User: The target is a bacterial four helix bundle protein: MGNYLSFEETPVWKKAHALILDIYKFTSKFPKEEQFALTSQLRRAAVSIEANIAESFGRFHFPDRLNFFYHARGSLEETKSHLLLSKDLGYLNQEDFGRLRSSAEQIGMDLNRVIATTRSKKDEQ

The starting design is a 64-residue minibinder: DKDDEEKEQAKFNRLYAKALIALVDGDRKEVAKILKKLKKLAKHSKSMKKQIKWFEEILEADAQ

Predicted structure:
Amino acid sequence: MGNYLSFEETPVWKKAHALILDIYKFTSKFPKEEQFALTSQLRRAAVSIEANIAESFGRFHFPDRLNFFYHARGSLEETKSHLLLSKDLGYLNQEDFGRLRSSAEQIGMDLNRVIATTRSKKDEQ
Amino acid sequence: DKDDEEKEQAKFNRLYAKALIALVDGDRKEVAKILKKLKKLAKHSKSMKKQIKWFEEILEADAQ
Repeated sequence: MGNYLSFEETPVWKKAHALILDIYKFTSKFPKEEQFALTSQLRRAAVSIEANIAESFGRFHFPDRLNFFYHARGSLEETKSHLLLSKDLGYLNQEDFGRLRSSAEQIGMDLNRVIATTRSKKDEQ
Repeated sequence: DKDDEEKEQAKFNRLYAKALIALVDGDRKEVAKILKKLKKLAKHSKSMKKQIKWFEEILEADAQ
């Protein structure tokens, strides 16, 4: 993982950060009725991905680090659920939904990779 | 010392995460308080200053 304690150079953080900014961009166009409902819930789920990733890199104890990576993965699945709902409600077209879903899937692959690496290092101790 | 740098980066990472959660909780007073702490930690760190700029991107997006 390059700089182990600094999260900004890791692929998983970069992709999560980009997804958050995209989600803010698209949700700014959602109906005002959603401001404290779907818009708020989608933004919170997405921001929680990055928050949990940053929290992981702030933990020296590998089980604690793993737990925050697991929480990040949970937030990612919640984000995917809200994105699908946004498409089904007509707030995202199929092309934009497909792009955002692909970004989320790539984050998921990176999360699984860092989880596997962290589990491997835990077992060596 | 390398251990002191690692401890400072770990503290920064935890505060960064807390700032993100405070932001989506709508607690702008807490965001401002934490951001002040992040800037103090980043005073002599190019990496931490860059990390603050990325937090500020989300803050700007949330303000619109």

How does it sit?

Reply: Binder helix 1 runs along the target from R44 to F60 and reaches L5 to F7. Binder helix 3 meets target S6 to E8 and the helical face from W13 to Y24. All structures and effects here are computed, and none is confirmed by experiment. Each candidate is made from and compared with the template, the best design so far.

User: What do binder edits Y16R, A17S and I58Q do together?

Reply: Y16 touches target F7 and hydrogen-bonds to E50, A17 meets target A51 and E55, and I58 rests against target H17, I20 and Y24. The candidate is a far poorer predicted binder, with no reliable placement. Lost nonpolar packing may be responsible, though no edit is isolated.

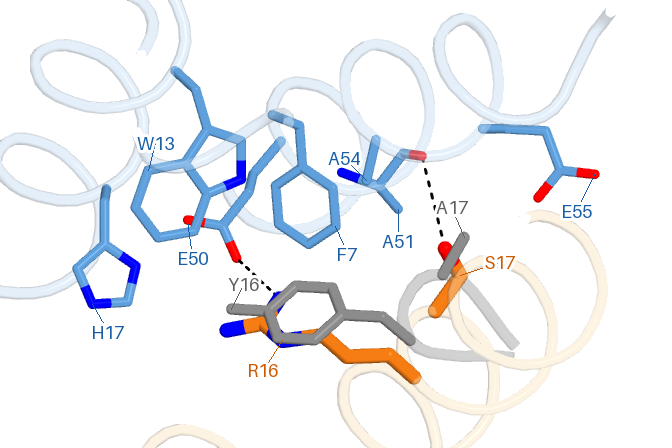
Y16R and A17S near target F7, E50, A51 and E55, with old side chains gray, new ones orange and target residues blue. Only one of the repeated predictions is pictured each time, with dashes for its possible hydrogen bonds; the text counts only contacts that most of the models share.

User: What about V24T?

Reply: V24 touches target R44 and V47, and its backbone hydrogen-bonds to R44. The modelled interaction gets weaker. Threonine keeps the packing but loses that bond, and its hydroxyl probably suits this nonpolar contact less well.

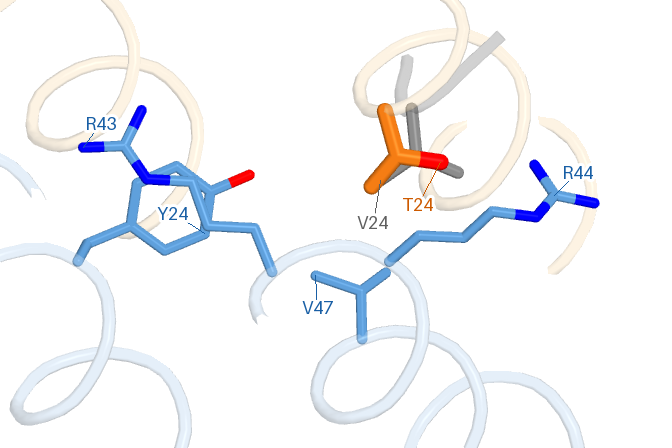
V24T beside target R44 and V47.

User: And L20M, E57A and I58Q?

Reply: L20 covers target V47, E50 and A51. E57 hydrogen-bonds to target H17 and touches L21, while I58 meets target H17, I20 and Y24. These edits are predicted to diminish binding sharply. No dependable pose emerges, perhaps because packing changes on both helices.

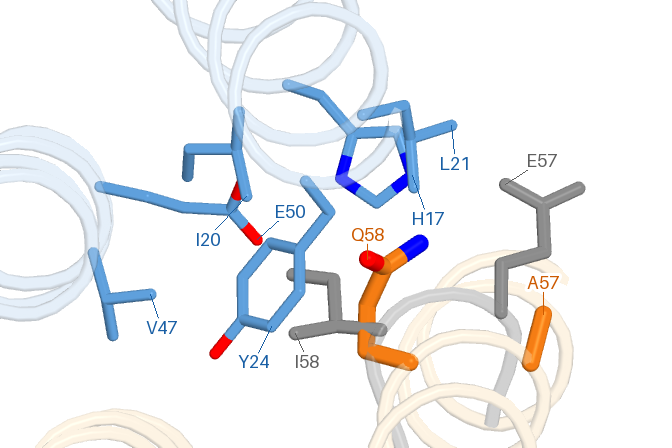
I58Q and E57A, laid onto the template's pose, near target H17, I20, L21 and Y24.

User: How do A17I, W54S and D62I fare?

Reply: A17 faces target A51 and E55, W54 lies against target E8, W13 and H17, and D62 hydrogen-bonds to target Y24. The candidate underperforms badly in silico and cannot be placed with confidence. Crowding at binder position 17 or losing the ring at 54 could contribute.

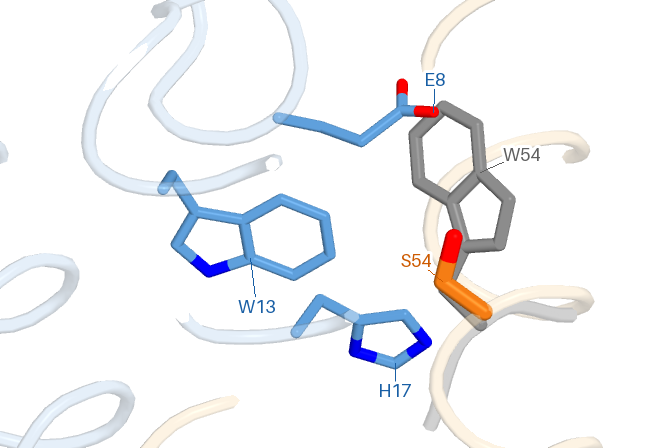
W54S beside target E8, W13 and H17.

User: What happens with N13V, R14E and A61M?

Reply: N13 hydrogen-bonds to the target backbone at L5 and F57, R14 does so at G58, and A61 touches target Y24. The set is computed to be strongly unfavorable. V13 meets target F7 and A54, E14 grazes target E55, and M61 reaches target Y24 and K25. Losing the backbone bonds may loosen helix 1, which also sheds other contacts.

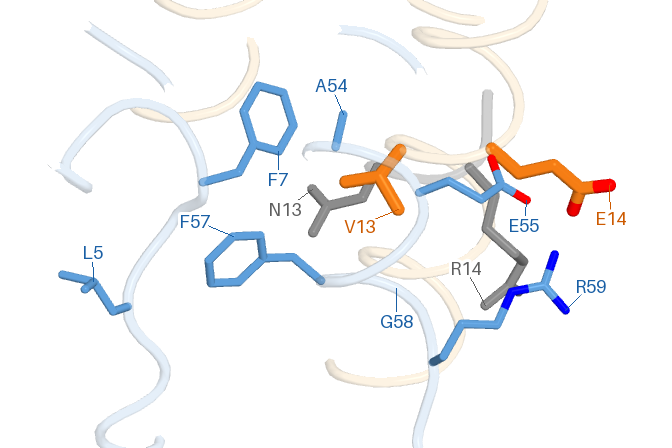
N13V and R14E near target L5, F7, F57 and G58.

User: And W54H alone?

Reply: W54 contacts target E8, W13 and H17. The edit is predicted to boost binding, so this candidate becomes the template. Histidine keeps those partners with a smaller, more polar ring. Binder E6 gains target F60, while N13 loses its bond to target L5, so the contacts don't clearly explain the gain.

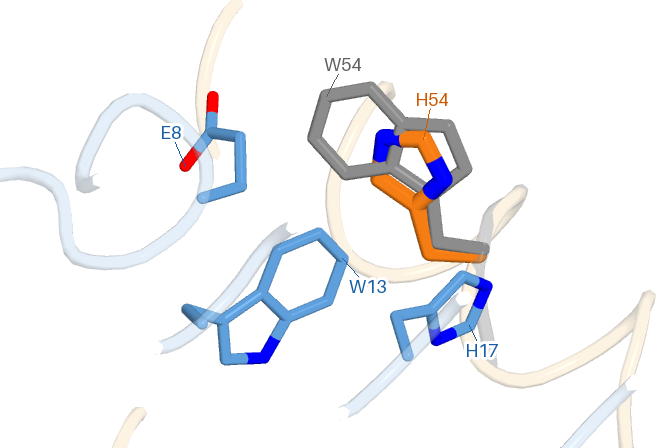
W54H among target E8, W13 and H17.

User: What does A61V do?

Reply: A61 rests against target Y24. The candidate is a poorer predicted binder, although valine keeps Y24 and adds target L21. Its branched side chain may fit the helix less well than alanine.

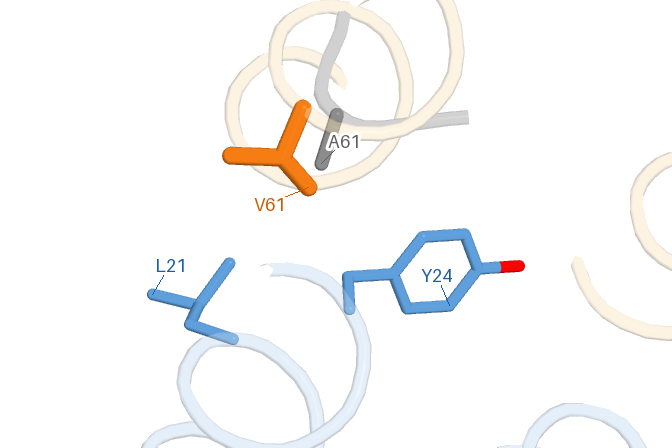
A61V beside target L21 and Y24.

User: What about D25A?

Reply: D25 forms a salt bridge with target R44. Predicted binding is essentially unchanged. Alanine makes no lasting contact, and binder V24 loses its backbone bond to R44, suggesting that both links are dispensable.

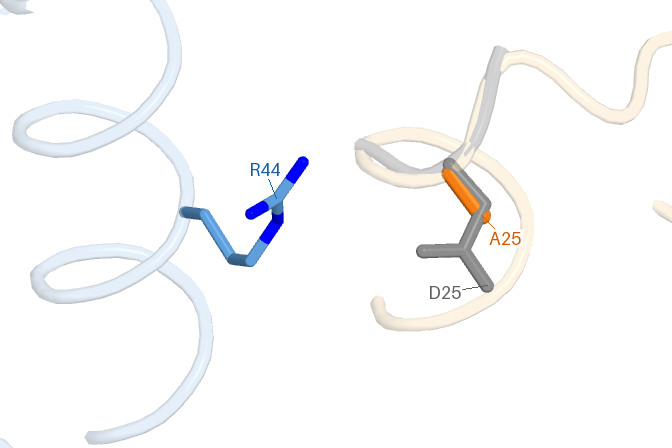
D25A near target R44.

User: How does V24T fare on this template?

Reply: V24 still touches target V47 and R44, with a backbone bond to the latter. The edit again underperforms in silico. Threonine retains only the packing. Since D25A loses the same bond without cost, added polarity is the likelier cause.

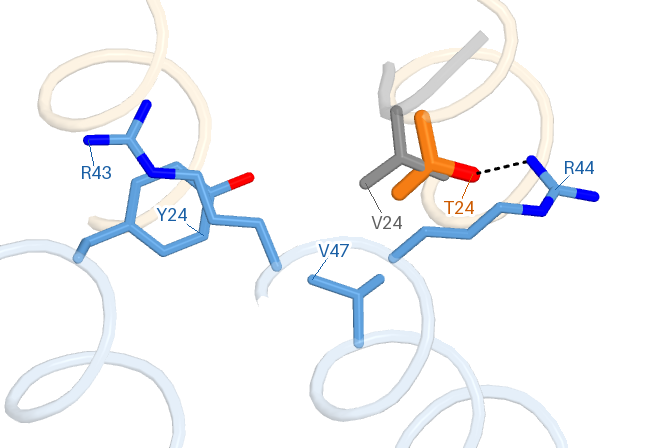
V24T next to target R44 and V47.

User: And D25V?

Reply: D25 pairs with target R44. With valine, the modelled interaction gets weaker. V25 only brushes R44, and binder V24 loses its backbone bond. Alanine tolerates similar losses, so valine's branching may be the problem in this helix.

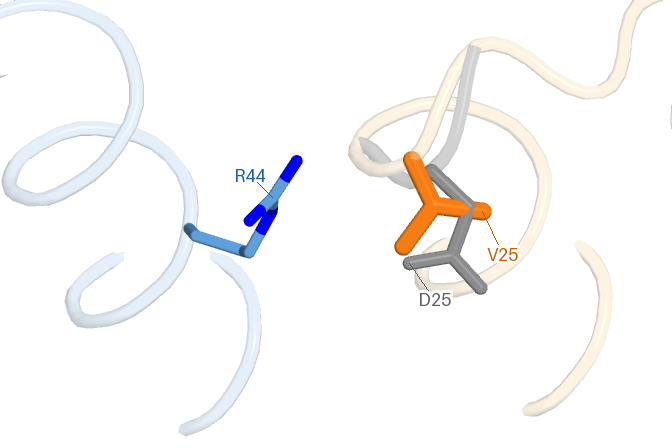
D25V near target R44.

User: What comes of A10L?

Reply: A10 sits against target G58 and F60. The candidate performs about the same in silico. Leucine keeps those partners while nearby contacts reshuffle, suggesting room for bulk but little reward. The template keeps alanine.

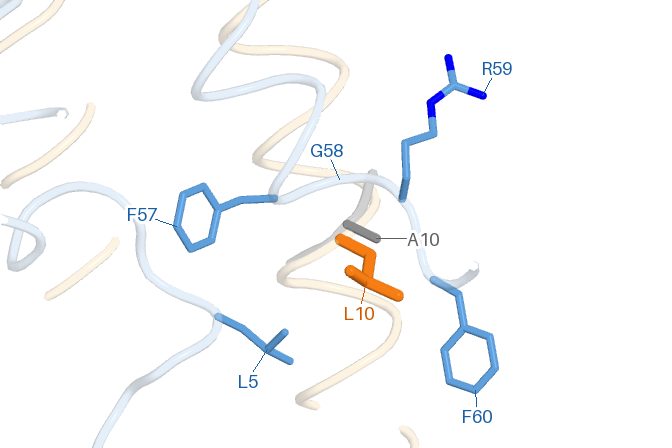
A10L beside target G58 and F60.

User: What about N13F, Y16E and E57K?

Reply: N13 touches target F7 and G58 and bonds to the F57 backbone. Y16 hydrogen-bonds to target E50, and E57 to target H17. The combination is predicted to diminish binding greatly. The pose shifts: F13 meets target L5, W13 and F57, E16 touches target W13, and K57 skims target L21. Repulsion may contribute, since E16 lies near target E50 and binder R14 near target R59.

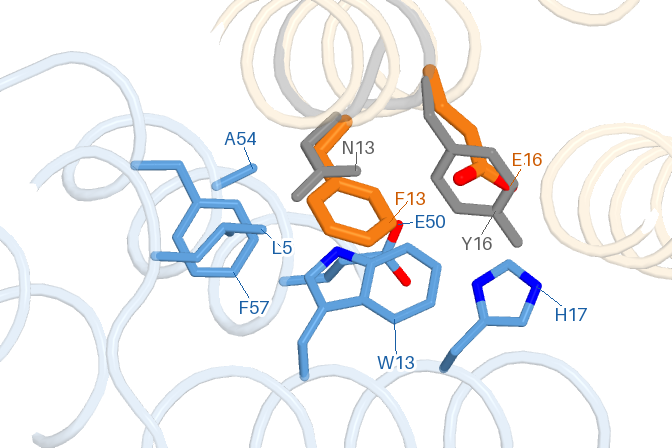
N13F and Y16E, with the old binder laid onto the new pose, near target L5, W13, E50 and F57.

User: And D25S?

Reply: D25 makes the salt bridge to target R44. The modelled interaction holds level, and the template stays. Serine has no stable contact and binder V24 loses its backbone bond, again suggesting these links add little.

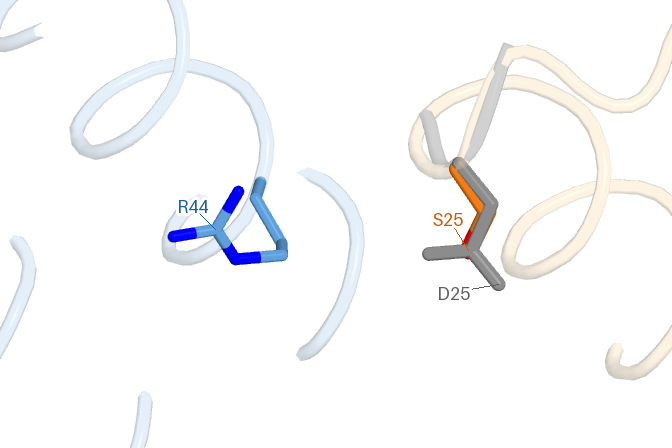
D25S near target R44.

User: What does Q9Y do?

Reply: Q9 has no persistent target contact in the template. The edit is computed to be neutral and is not kept. Tyrosine reaches target Y4 and L5, perhaps too peripheral a patch to matter.

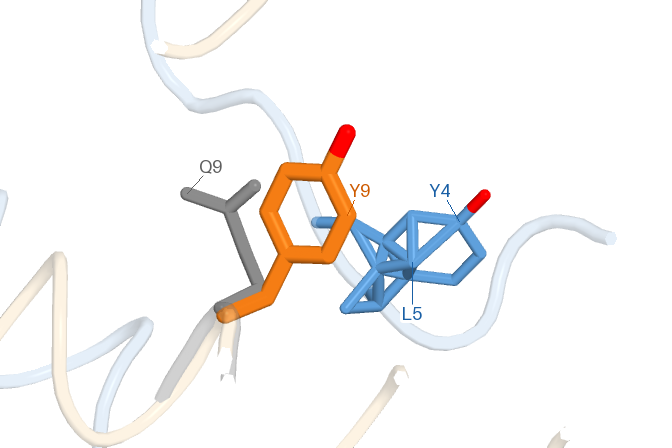
Q9Y beside target Y4 and L5.

User: How about D25Q?

Reply: D25 offsets the charge of target R44. Predicted binding hardly moves, so aspartate stays. Glutamine finds no regular partner, and binder V24 loses its backbone bond. Water may compensate for the missing charge pair.

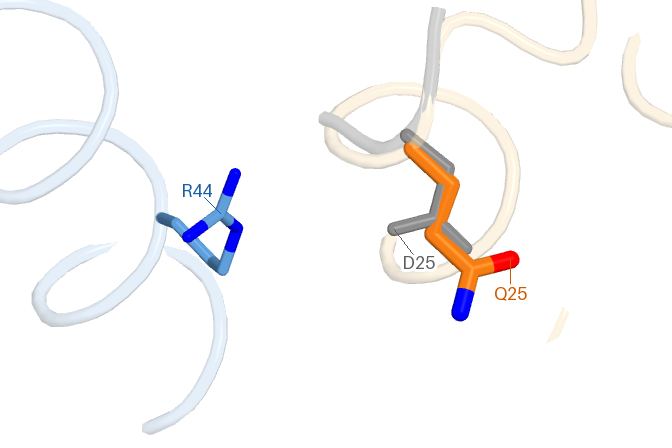
D25Q near target R44.

User: What happens with N13L, R14D and D62L?

Reply: N13 and R14 hydrogen-bond to the target backbone at F57 and G58, and D62 to target Y24. The candidate is a much poorer predicted binder, and its position is unresolved. Leucine side chains cannot hydrogen-bond, and D14 might repel target E55, but these effects cannot be separated.

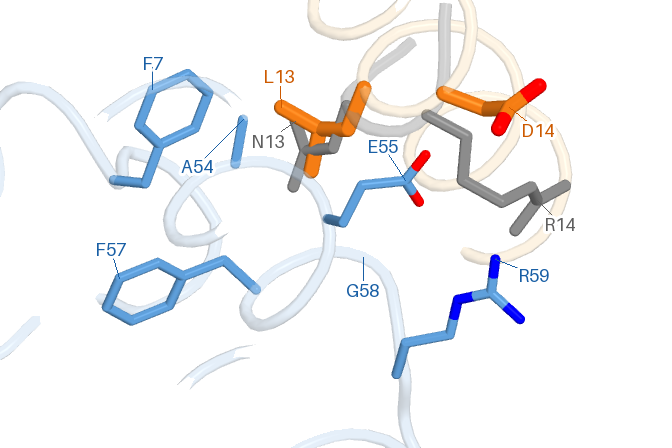
N13L and R14D near target F7, E55, F57 and G58.

User: And N13F, I21R and D62H?

Reply: N13 contacts target F7, G58 and the F57 backbone, I21 touches target A51, and D62 bonds to target Y24. The modelled interaction gets stronger, and all three edits join the template. F13 nestles against target F7, A54 and F57. R21 keeps target A51, adding a hydrogen bond to N52 and a salt bridge with E55. H62 preserves the bond and packing with target Y24. Aromatic packing and charge pairing plausibly help, though no single edit can take the credit.

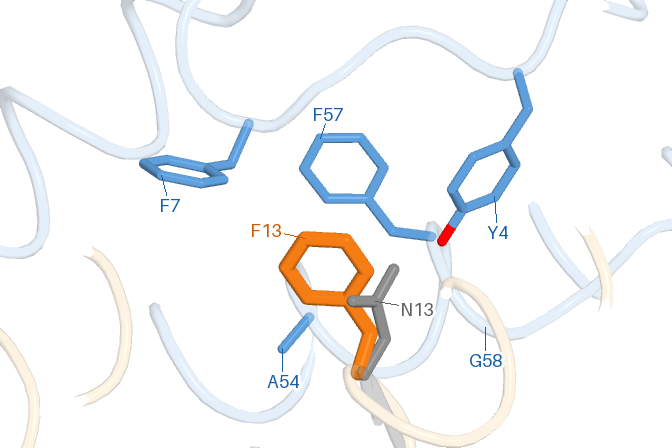
N13F among target F7, A54 and F57.

User: What about A17G, S47M and Q51F?

Reply: A17 meets target A51 and E55, S47 grazes target E8, and Q51 touches target F7 and W13. The candidate roughly ties in silico and is not adopted. G17 lightly contacts target A51 and A54, M47 still only grazes E8, and F51 keeps W13. Binder Y16 gains target A54, so small gains and losses may cancel.

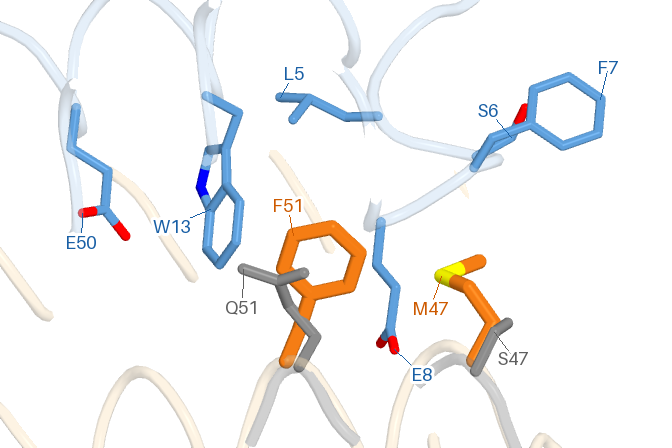
Q51F and S47M near target F7, E8 and W13.

User: Which design is best overall?

Reply: The design carrying N13F, I21R, W54H and D62H, which outperforms the start in silico and has a confidently predicted interface: DKDDEEKEQAKFFRLYAKALRALVDGDRKEVAKILKKLKKLAKHSKSMKKQIKHFEEILEAHAQ

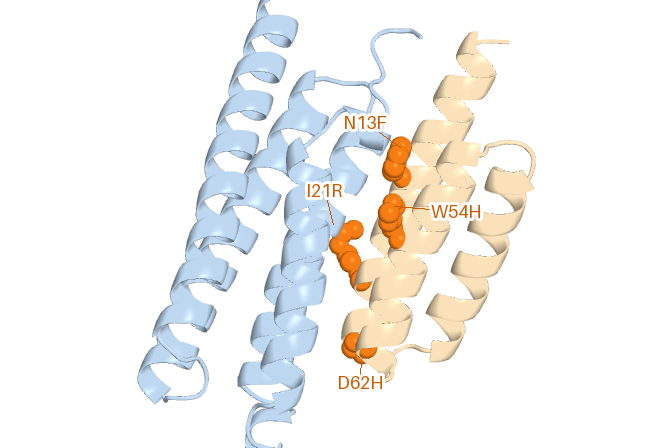
The final complex, with the target pale blue, the binder pale orange and side chains that differ from the start as orange spheres.

User: What does this target want from a binder?

Reply: The predictions favor two helices with nonpolar packing edged by polar contacts. On binder helix 1, aromatic F13 meets target F7 and F57, small A17 faces target A51, and nonpolar L20 and V24 cover target V47. Binder R14, Y16 and R21 supply polar partners for the target's G58 backbone, E50 and E55, respectively.

On binder helix 3, histidine is preferred to tryptophan at 54, beside target W13. Binder E57 bonds to target H17, while nonpolar I58, small A61 and hydrogen-bonding H62 gather around target Y24. Only W54H is isolated as a gain, and most other preferences are inferred from grouped edits.

Binder positions 9 and 10 tolerate the larger residues tried, and 25 needs no charge. The predictions argue against threonine at 24 and valine at 25 or 61. Less certainly, they disfavor acidic residues at 14 or 16, glutamine at 58 and serine at 54.